The binder, an antibody Fv, covered a patch of a bacterial Rieske domain-containing protein made mostly of short strands and the loops joining them. Acidic and basic side chains lay interspersed there with hydrophobic ones. All structures and effects on binding described here were computed, and none was measured at the bench.

Target sequence: MSQRIKMCQVNELPAGRVVEKRIMARRVAVFNDRGTFYAIESDCKHMKASLAAGEVAEGVVTCRWHQWKYDLRTGECLGRPGMRLRTYPVEIVDDTIILVV

Starting design: VH: EVQLQESGPSLVKPSQTLSLTCSVTGDSITSTEWSWIRKFPGNKLEYMGYINSAGSTNYHPSLKSRISITRDTSKNQYYLQLNSVTTEDTATYYCARDGLSYWGQGTSVTVSS VL: DIVLTQSPATLSVTPGDSVSLSCRASQSIDVYLHWYQQKSHESPRLLIKYISTRESGIPSRFSGSGSGTDFTLSINSVETEDFGMYFCQQSRNDPYTFGGGTKLEIK

Folding the sequences together gives this model.
Amino acid sequence: MSQRIKMCQVNELPAGRVVEKRIMARRVAVFNDRGTFYAIESDCKHMKASLAAGEVAEGVVTCRWHQWKYDLRTGECLGRPGMRLRTYPVEIVDDTIILVV
Amino acid sequence: EVQLQESGPSLVKPSQTLSLTCSVTGDSITSTEWSWIRKFPGNKLEYMGYINSAGSTNYHPSLKSRISITRDTSKNQYYLQLNSVTTEDTATYYCARDGLSYWGQGTSVTVSS
Amino acid sequence: DIVLTQSPATLSVTPGDSVSLSCRASQSIDVYLHWYQQKSHESPRLLIKYISTRESGIPSRFSGSGSGTDFTLSINSVETEDFGMYFCQQSRNDPYTFGGGTKLEIK
Repeated sequence: MSQRIKMCQVNELPAGRVVEKRIMARRVAVFNDRGTFYAIESDCKHMKASLAAGEVAEGVVTCRWHQWKYDLRTGECLGRPGMRLRTYPVEIVDDTIILVV
Repeated sequence: EVQLQESGPSLVKPSQTLSLTCSVTGDSITSTEWSWIRKFPGNKLEYMGYINSAGSTNYHPSLKSRISITRDTSKNQYYLQLNSVTTEDTATYYCARDGLSYWGQGTSVTVSS
Repeated sequence: DIVLTQSPATLSVTPGDSVSLSCRASQSIDVYLHWYQQKSHESPRLLIKYISTRESGIPSRFSGSGSGTDFTLSINSVETEDFGMYFCQQSRNDPYTFGGGTKLEIK
């Protein structure tokens, strides 16, 4: 069954900001990109650097270590077919950002 | 599957307000951002603006004084309102989901006396 | 506004030919270049996102390449269903802008 995890309040995650939590064996980050929230596993496929420290712009997160880029909507690594991060649904309930696992 | 469908008048008189509806099925309109795009005669596409998950909007600067994008979450619909239209607003209007991966079928609007 | 210039305006080919469509940006747009196909009486369809990532369901004969300001959509062995309009679009800066299109037509 899916579980719902409170991540933070909407006003605590302004555009361009990130919140990260460890969920079981994975780190999961929620990104605010232009007022829309996306959740992906935050360990970069290259060196497991946290994508929460990366740059977010226009649907893409860039890992700060070696500049690998991921589509926030699908988790796809740009330019590297077959490399994909897990994505998670996000819900907003009473101004609370909820991660669905 | 996600589906979008535009609806509204096909003919609007100059100086009136163009009002269009995008009906969405297969996804919630609060889950992502939703856009309006138009295609003029001669195959020119213009990105008009969007409404995001939080209900905030962003508009093409040339339209900012006369455009409004709103939504009704209970009906799972979002809307385009374009005030003070002229014949230059004659176009096919599309609604589209986030990243422009899903588009409606389009609705043709003519602005004419 | 970032201007995207597509060339050629029209490309007449026989099915089976391989073709390349050009899109040039007035300034660097990093990876934020996307390609759409629009057939007659249809809505635009996203083909390629972020220069080279094919959208799900798009045949492998479509590929994208380029960097910075110069981008190319390649179609290897054009099929009859490929004829129509092709547009590039940038999402680097607001407002998002589209190129003027290339018409791919049967010779």

Residues are numbered sequentially along each chain, without an antibody numbering scheme. Binder residues are labelled heavy-chain or light-chain, and the others belong to the target. The baseline is the best design up to that point, initially the starting design.

## Variant 1: CDR-L2

Light-chain Y50->P gave a large predicted loss. The tyrosine had rested against V60, D71 and L78 and hydrogen-bonded to R73 and the E58 backbone. Proline can do little of this and may also distort the loop, although the variant could not be placed reliably enough to check.

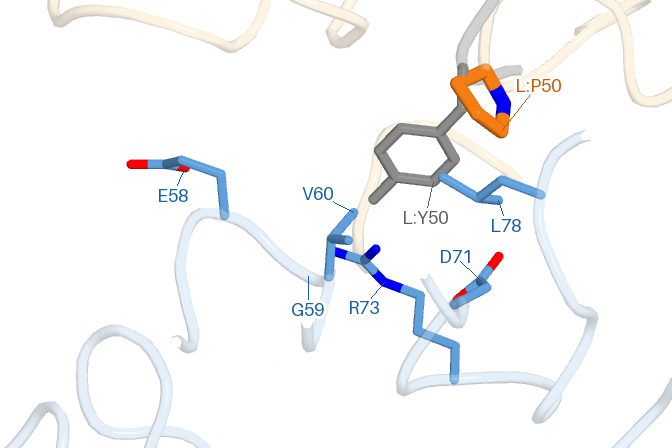
Light-chain Y50->P, overlaid on the earlier pose near E58, V60, R73 and L78, with the old side chain gray, the new one orange and target residues blue. Each close-up shows one of several predicted models, with close polar atoms joined by dashes; the text goes by what most predictions agree on, which may be fewer bonds.

## Variant 2: CDR-L1 and CDR-L2

With light-chain Y32->D/Y50->D, predicted affinity fell sharply. Light-chain Y32 had lain against A57, E58 and V60 and hydrogen-bonded to the A57 backbone. Replacing both rings with carboxylates near E58 plausibly traded packing for repulsion, but the pose was uncertain and the two effects could not be separated.

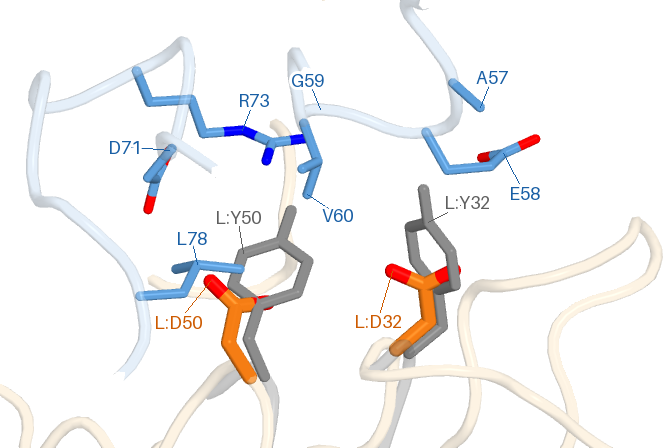
Light-chain Y32->D/Y50->D, overlaid on the earlier pose beside A57, E58, V60 and R73.

## Variant 3: CDR-L2

Light-chain T53->Y was computed to be strongly unfavorable. The threonine had only grazed E76, L78 and G79. A tyrosine may be too bulky for this edge of the site, though no dependable pose emerged to show a clash.

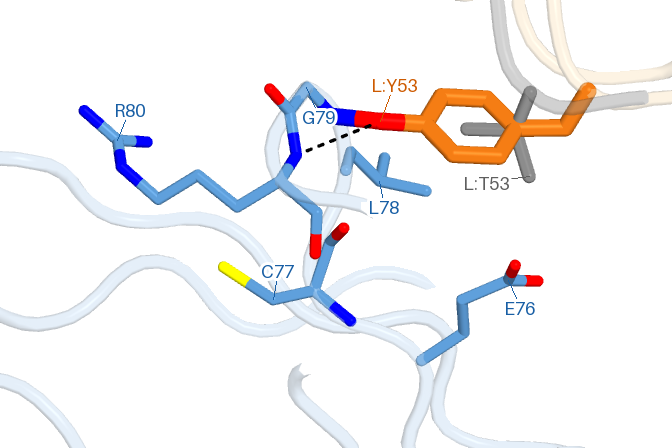
Light-chain T53->Y beside E76, L78 and G79.

## Variant 4: CDR-L1

Light-chain D30->N came out far behind in the prediction. The aspartate had formed a salt bridge with K69, which a neutral amide cannot keep. The binding mode became uncertain, and since that bridge came and went in later baselines, its removal may not explain the whole effect.

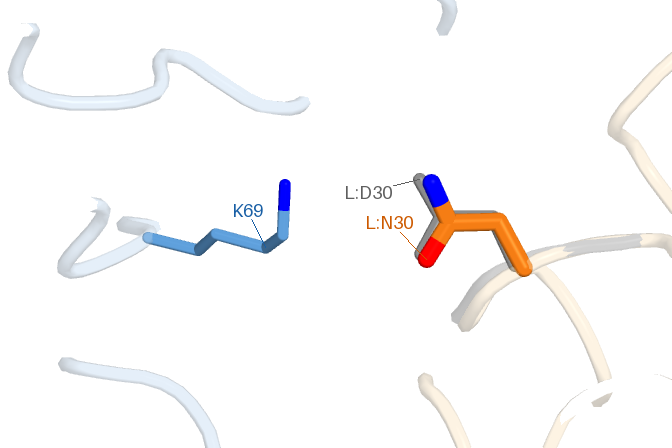
Light-chain D30->N, overlaid on the earlier pose next to K69.

## Variant 5: CDR-L1

The predicted effect of light-chain Y32->N alone was strongly negative, and the model found no convincing placement. Asparagine can still form hydrogen bonds but cannot cover A57, E58 and V60 as a ring does, suggesting that the tyrosine mattered chiefly for packing.

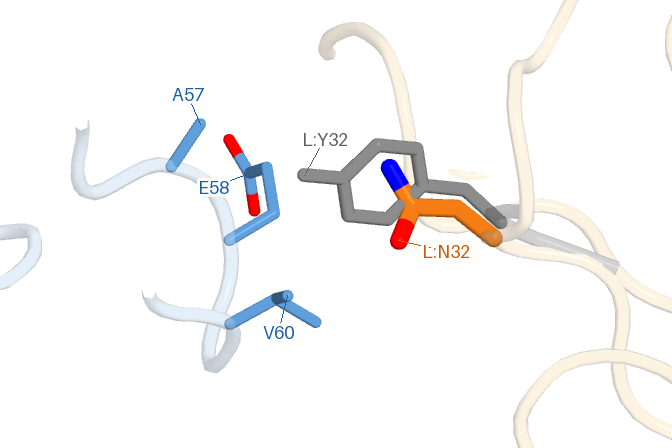
Light-chain Y32->N, overlaid on the earlier pose against A57, E58 and V60.

## Variant 6: light-chain framework

Light-chain K49->R produced a predicted loss. Lysine had formed salt bridges with D71 and E76, whereas arginine kept only the one to D71 and brought its charge close to R73. The smaller lysine head group apparently fitted this mixed cluster of charges better.

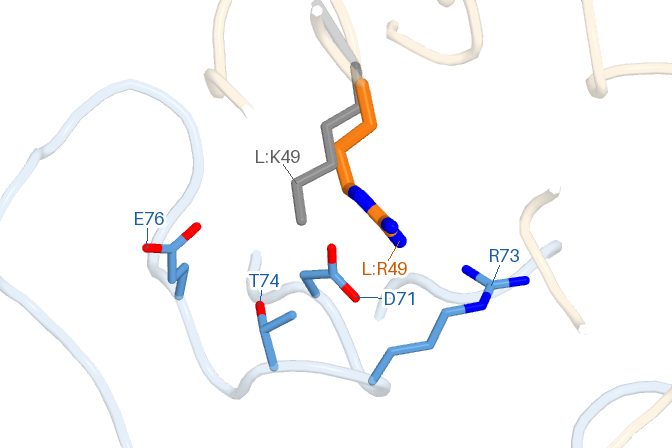
Light-chain K49->R among D71, R73 and E76.

## Variant 7: CDR-H2

Heavy-chain A54->I brought a predicted gain and became the baseline. Alanine had scarcely reached G35, while isoleucine packed against both G35 and F37. The larger branched side chain probably helped by covering hydrophobic surface that had gone unused.

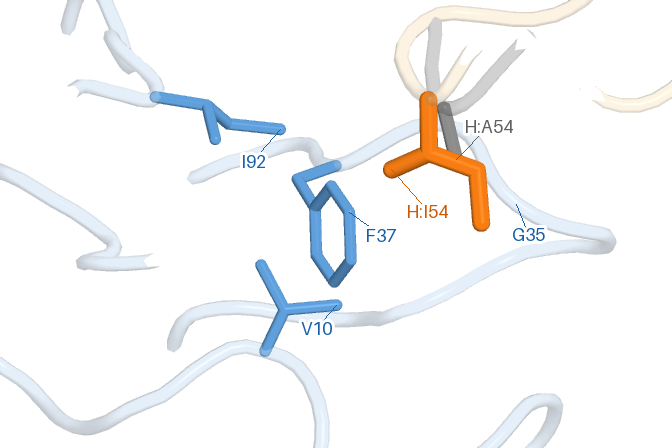
Heavy-chain A54->I beside G35 and F37.

## Variant 8: CDR-H2

Heavy-chain Y50->H left predicted affinity essentially unchanged and was not kept. Tyrosine had leaned on R34, but histidine made no consistent target contact. R34 also lost its salt bridge to heavy-chain E33 and its hydrogen bond to light-chain Y96. New heavy-chain contacts with G35, F37 and I92 may have compensated.

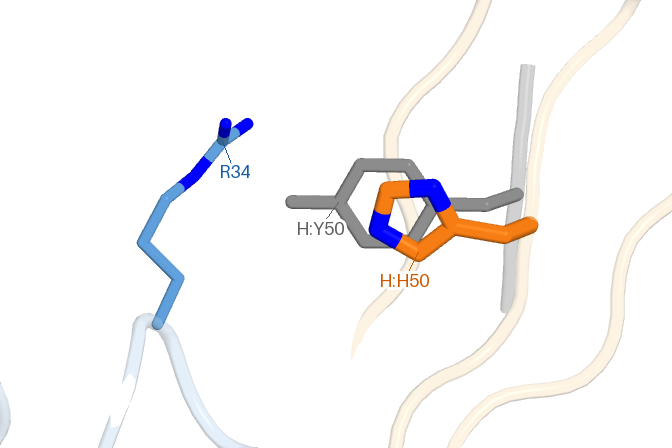
Heavy-chain Y50->H near R34.

## Variant 9: CDR-H1

Predicted affinity rose substantially with heavy-chain E33->I, which joined the baseline. The glutamate's salt bridge with R34 gave way to isoleucine packing against R34 and T36. R34 now paired with heavy-chain D98, leaving light-chain D94 and heavy-chain Y50, and the bridge from light-chain D30 to K69 reappeared. The likely benefit was added nonpolar contact while the arginine still had an acidic partner.

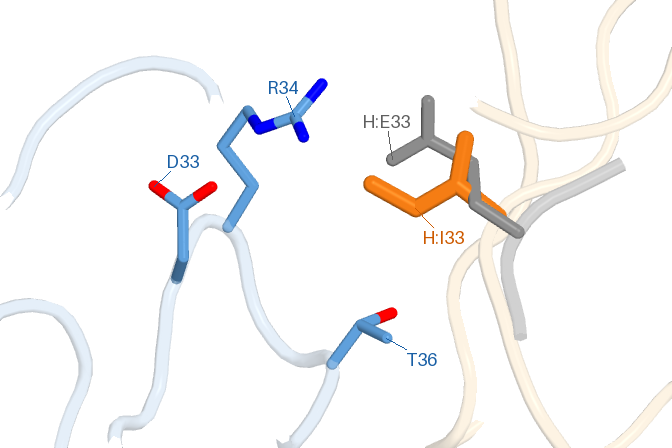
Heavy-chain E33->I beside R34 and T36.

## Variant 10: CDR-H1 and CDR-L2

Heavy-chain I33->E/light-chain T53->F came out far behind in the prediction. The restored glutamate paired with R34 again, and heavy-chain D98 lost its bridge to that arginine. Phenylalanine packed on E76 and L78, which threonine had only brushed, while light-chain V31 lost contact with L78. Undoing the previous gain could account for the result, so the phenylalanine's own effect remained unknown.

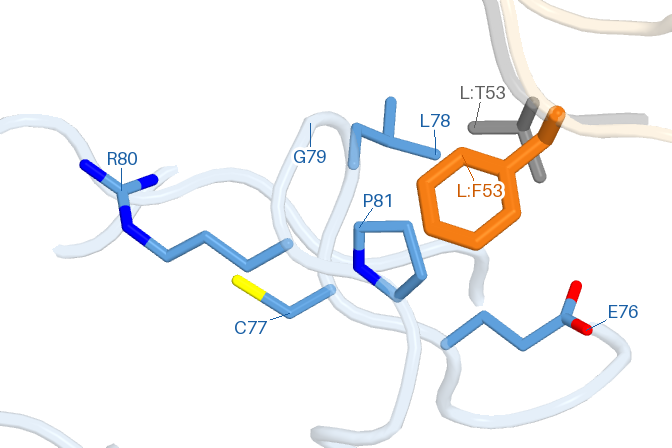
Light-chain T53->F beside E76, L78 and G79.

## Variant 11: CDR-H2

Heavy-chain N52->Q led to a large predicted loss. Glutamine kept asparagine's hydrogen bond to the R34 backbone and its contact with G35, and added packing on R34. However, the backbone-to-backbone hydrogen bond between heavy-chain S53 and G35 disappeared. The extra methylene may have shifted the loop, though the contacts hardly explain so large a drop.

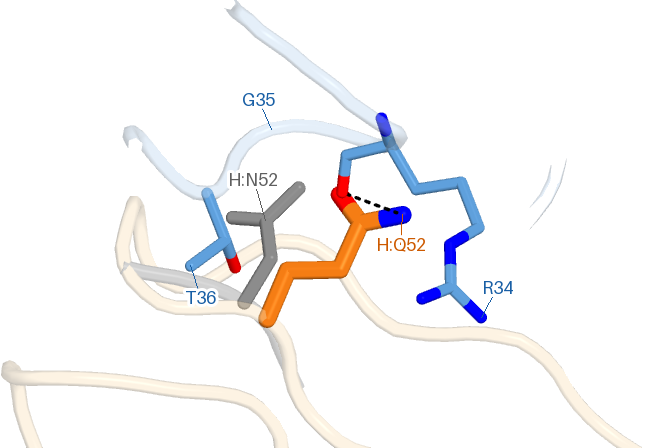
Heavy-chain N52->Q beside R34, G35 and T36.

## Variant 12: CDR-L2

For light-chain Y50->E, the predicted effect was strongly negative, with no trustworthy pose. Glutamate might in principle pair with R73, but it would lie near E58 and D71 and lack the ring that covered V60 and L78. Together with the proline and aspartate variants, this suggested a need for aromatic bulk.

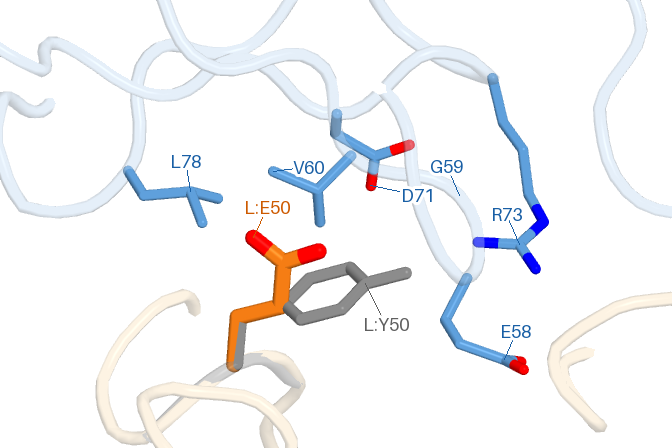
Light-chain Y50->E, overlaid on the earlier pose near E58, V60, D71, R73 and L78.

## Variant 13: CDR-H2 and CDR-H3

Heavy-chain I54->T/G99->E was computed to be highly unfavorable. Threonine only skimmed G35 and F37, giving up isoleucine's packing on F37. Glutamate formed a salt bridge with R73, which glycine had hardly touched, but also approached the like-charged D71. Heavy-chain I33 and S53 lost contacts with the G35 and T36 stretch as well. Either mutation, or both, could have been responsible.

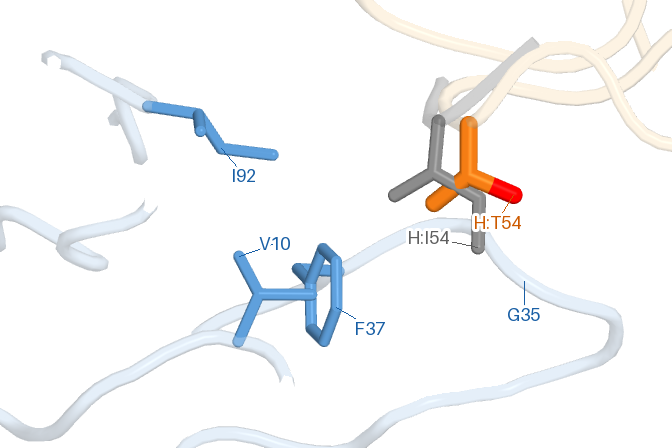
Heavy-chain I54->T beside G35 and F37.

## Variant 14: CDR-H1 and CDR-H3

Predicted affinity fell steeply with heavy-chain I33->W/D98->H. The isoleucine had fitted against R34 and T36, and the aspartate had paired with R34 and R73 while hydrogen-bonding to Y38. Tryptophan may have crowded the site, and histidine removed the negative charge between the arginines. The pose was unreliable, and neither mutation was tested alone.

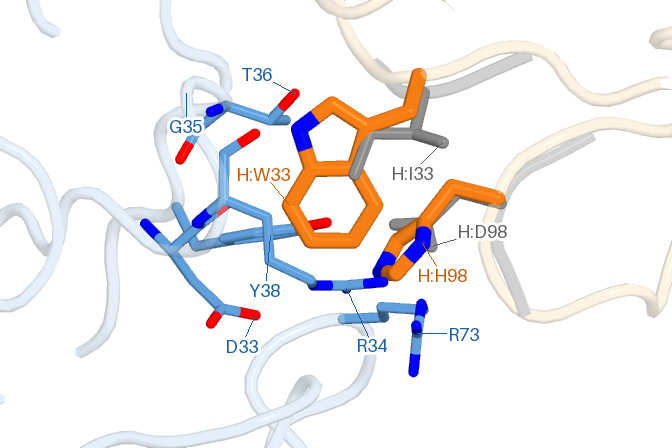
Heavy-chain I33->W/D98->H, overlaid on the earlier pose near R34, T36, Y38 and R73.

## Variant 15: CDR-H2 and CDR-L1

Heavy-chain S53->Q/light-chain Y32->F came out ahead in the prediction, and both mutations entered the baseline. Serine had contacted G35 and T36. Glutamine gave up some of those hydrogen bonds but kept the one from its backbone to T36, packed on T36 and I92, and hydrogen-bonded to the backbones of F37 and V90.

Phenylalanine preserved the packing on A57, E58 and V60 without the hydrogen bond to A57. The bridge from light-chain D30 to K69 was also lost. Glutamine's longer reach was a plausible source of the gain, but the pairing left that unproven.

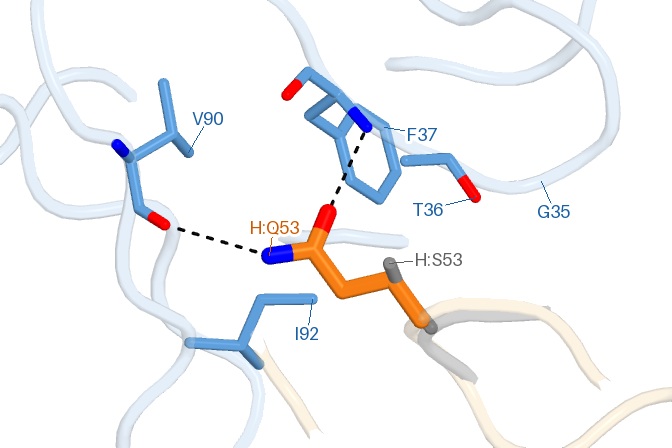
Heavy-chain S53->Q among T36, F37, V90 and I92.

## Variant 16: CDR-H2

Heavy-chain Q53->Y resulted in a large predicted loss. Tyrosine kept the backbone hydrogen bond to T36 and packed on T36, F37 and I92, but lacked glutamine's hydrogen bonds to the F37 and V90 backbones. Aromatic packing apparently could not replace an amide that satisfied those backbone groups.

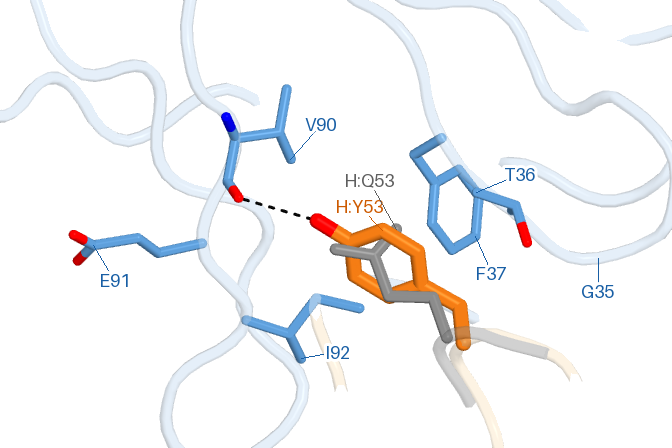
Heavy-chain Q53->Y among T36, F37, V90 and I92.

## What the target wants

The best design was variant 15, carrying heavy-chain E33->I/S53->Q/A54->I and light-chain Y32->F. It came out far ahead of the start in the prediction, with a confidently modelled interface.

Final design: VH: EVQLQESGPSLVKPSQTLSLTCSVTGDSITSTIWSWIRKFPGNKLEYMGYINQIGSTNYHPSLKSRISITRDTSKNQYYLQLNSVTTEDTATYYCARDGLSYWGQGTSVTVSS VL: DIVLTQSPATLSVTPGDSVSLSCRASQSIDVFLHWYQQKSHESPRLLIKYISTRESGIPSRFSGSGSGTDFTLSINSVETEDFGMYFCQQSRNDPYTFGGGTKLEIK

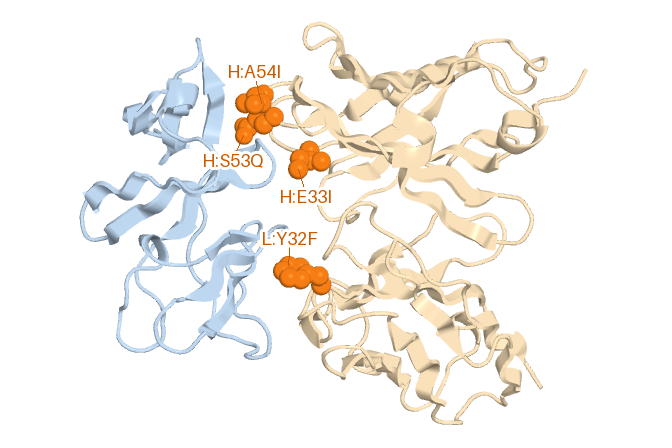
The final complex, with the target pale blue, the binder pale orange and side chains that differ from the start as orange spheres.

On the heavy chain, the predictions favored branched hydrophobic residues at position 33, against R34 and T36, and at 54, against F37. Between them, they preferred the short amide of heavy-chain N52 at the R34 backbone and the longer one of heavy-chain Q53 at the F37 and V90 backbones. Heavy-chain D98 supplied a negative charge shared by R34 and R73, though it was never varied alone.

On the light chain, they favored rings at positions 32 and 50 over the surface around V60, with the hydroxyl apparently dispensable at 32. They also preferred lysine at 49 between D71 and E76, and aspartate at 30 near K69.

The predictions argued against replacing those rings with small or acidic residues, lengthening heavy-chain N52, or putting tyrosine at position 53 of either chain. Despite the target's many charges, an extra salt bridge was no guarantee of a predicted gain: at heavy-chain position 33, packing against the arginine was favored over pairing with it.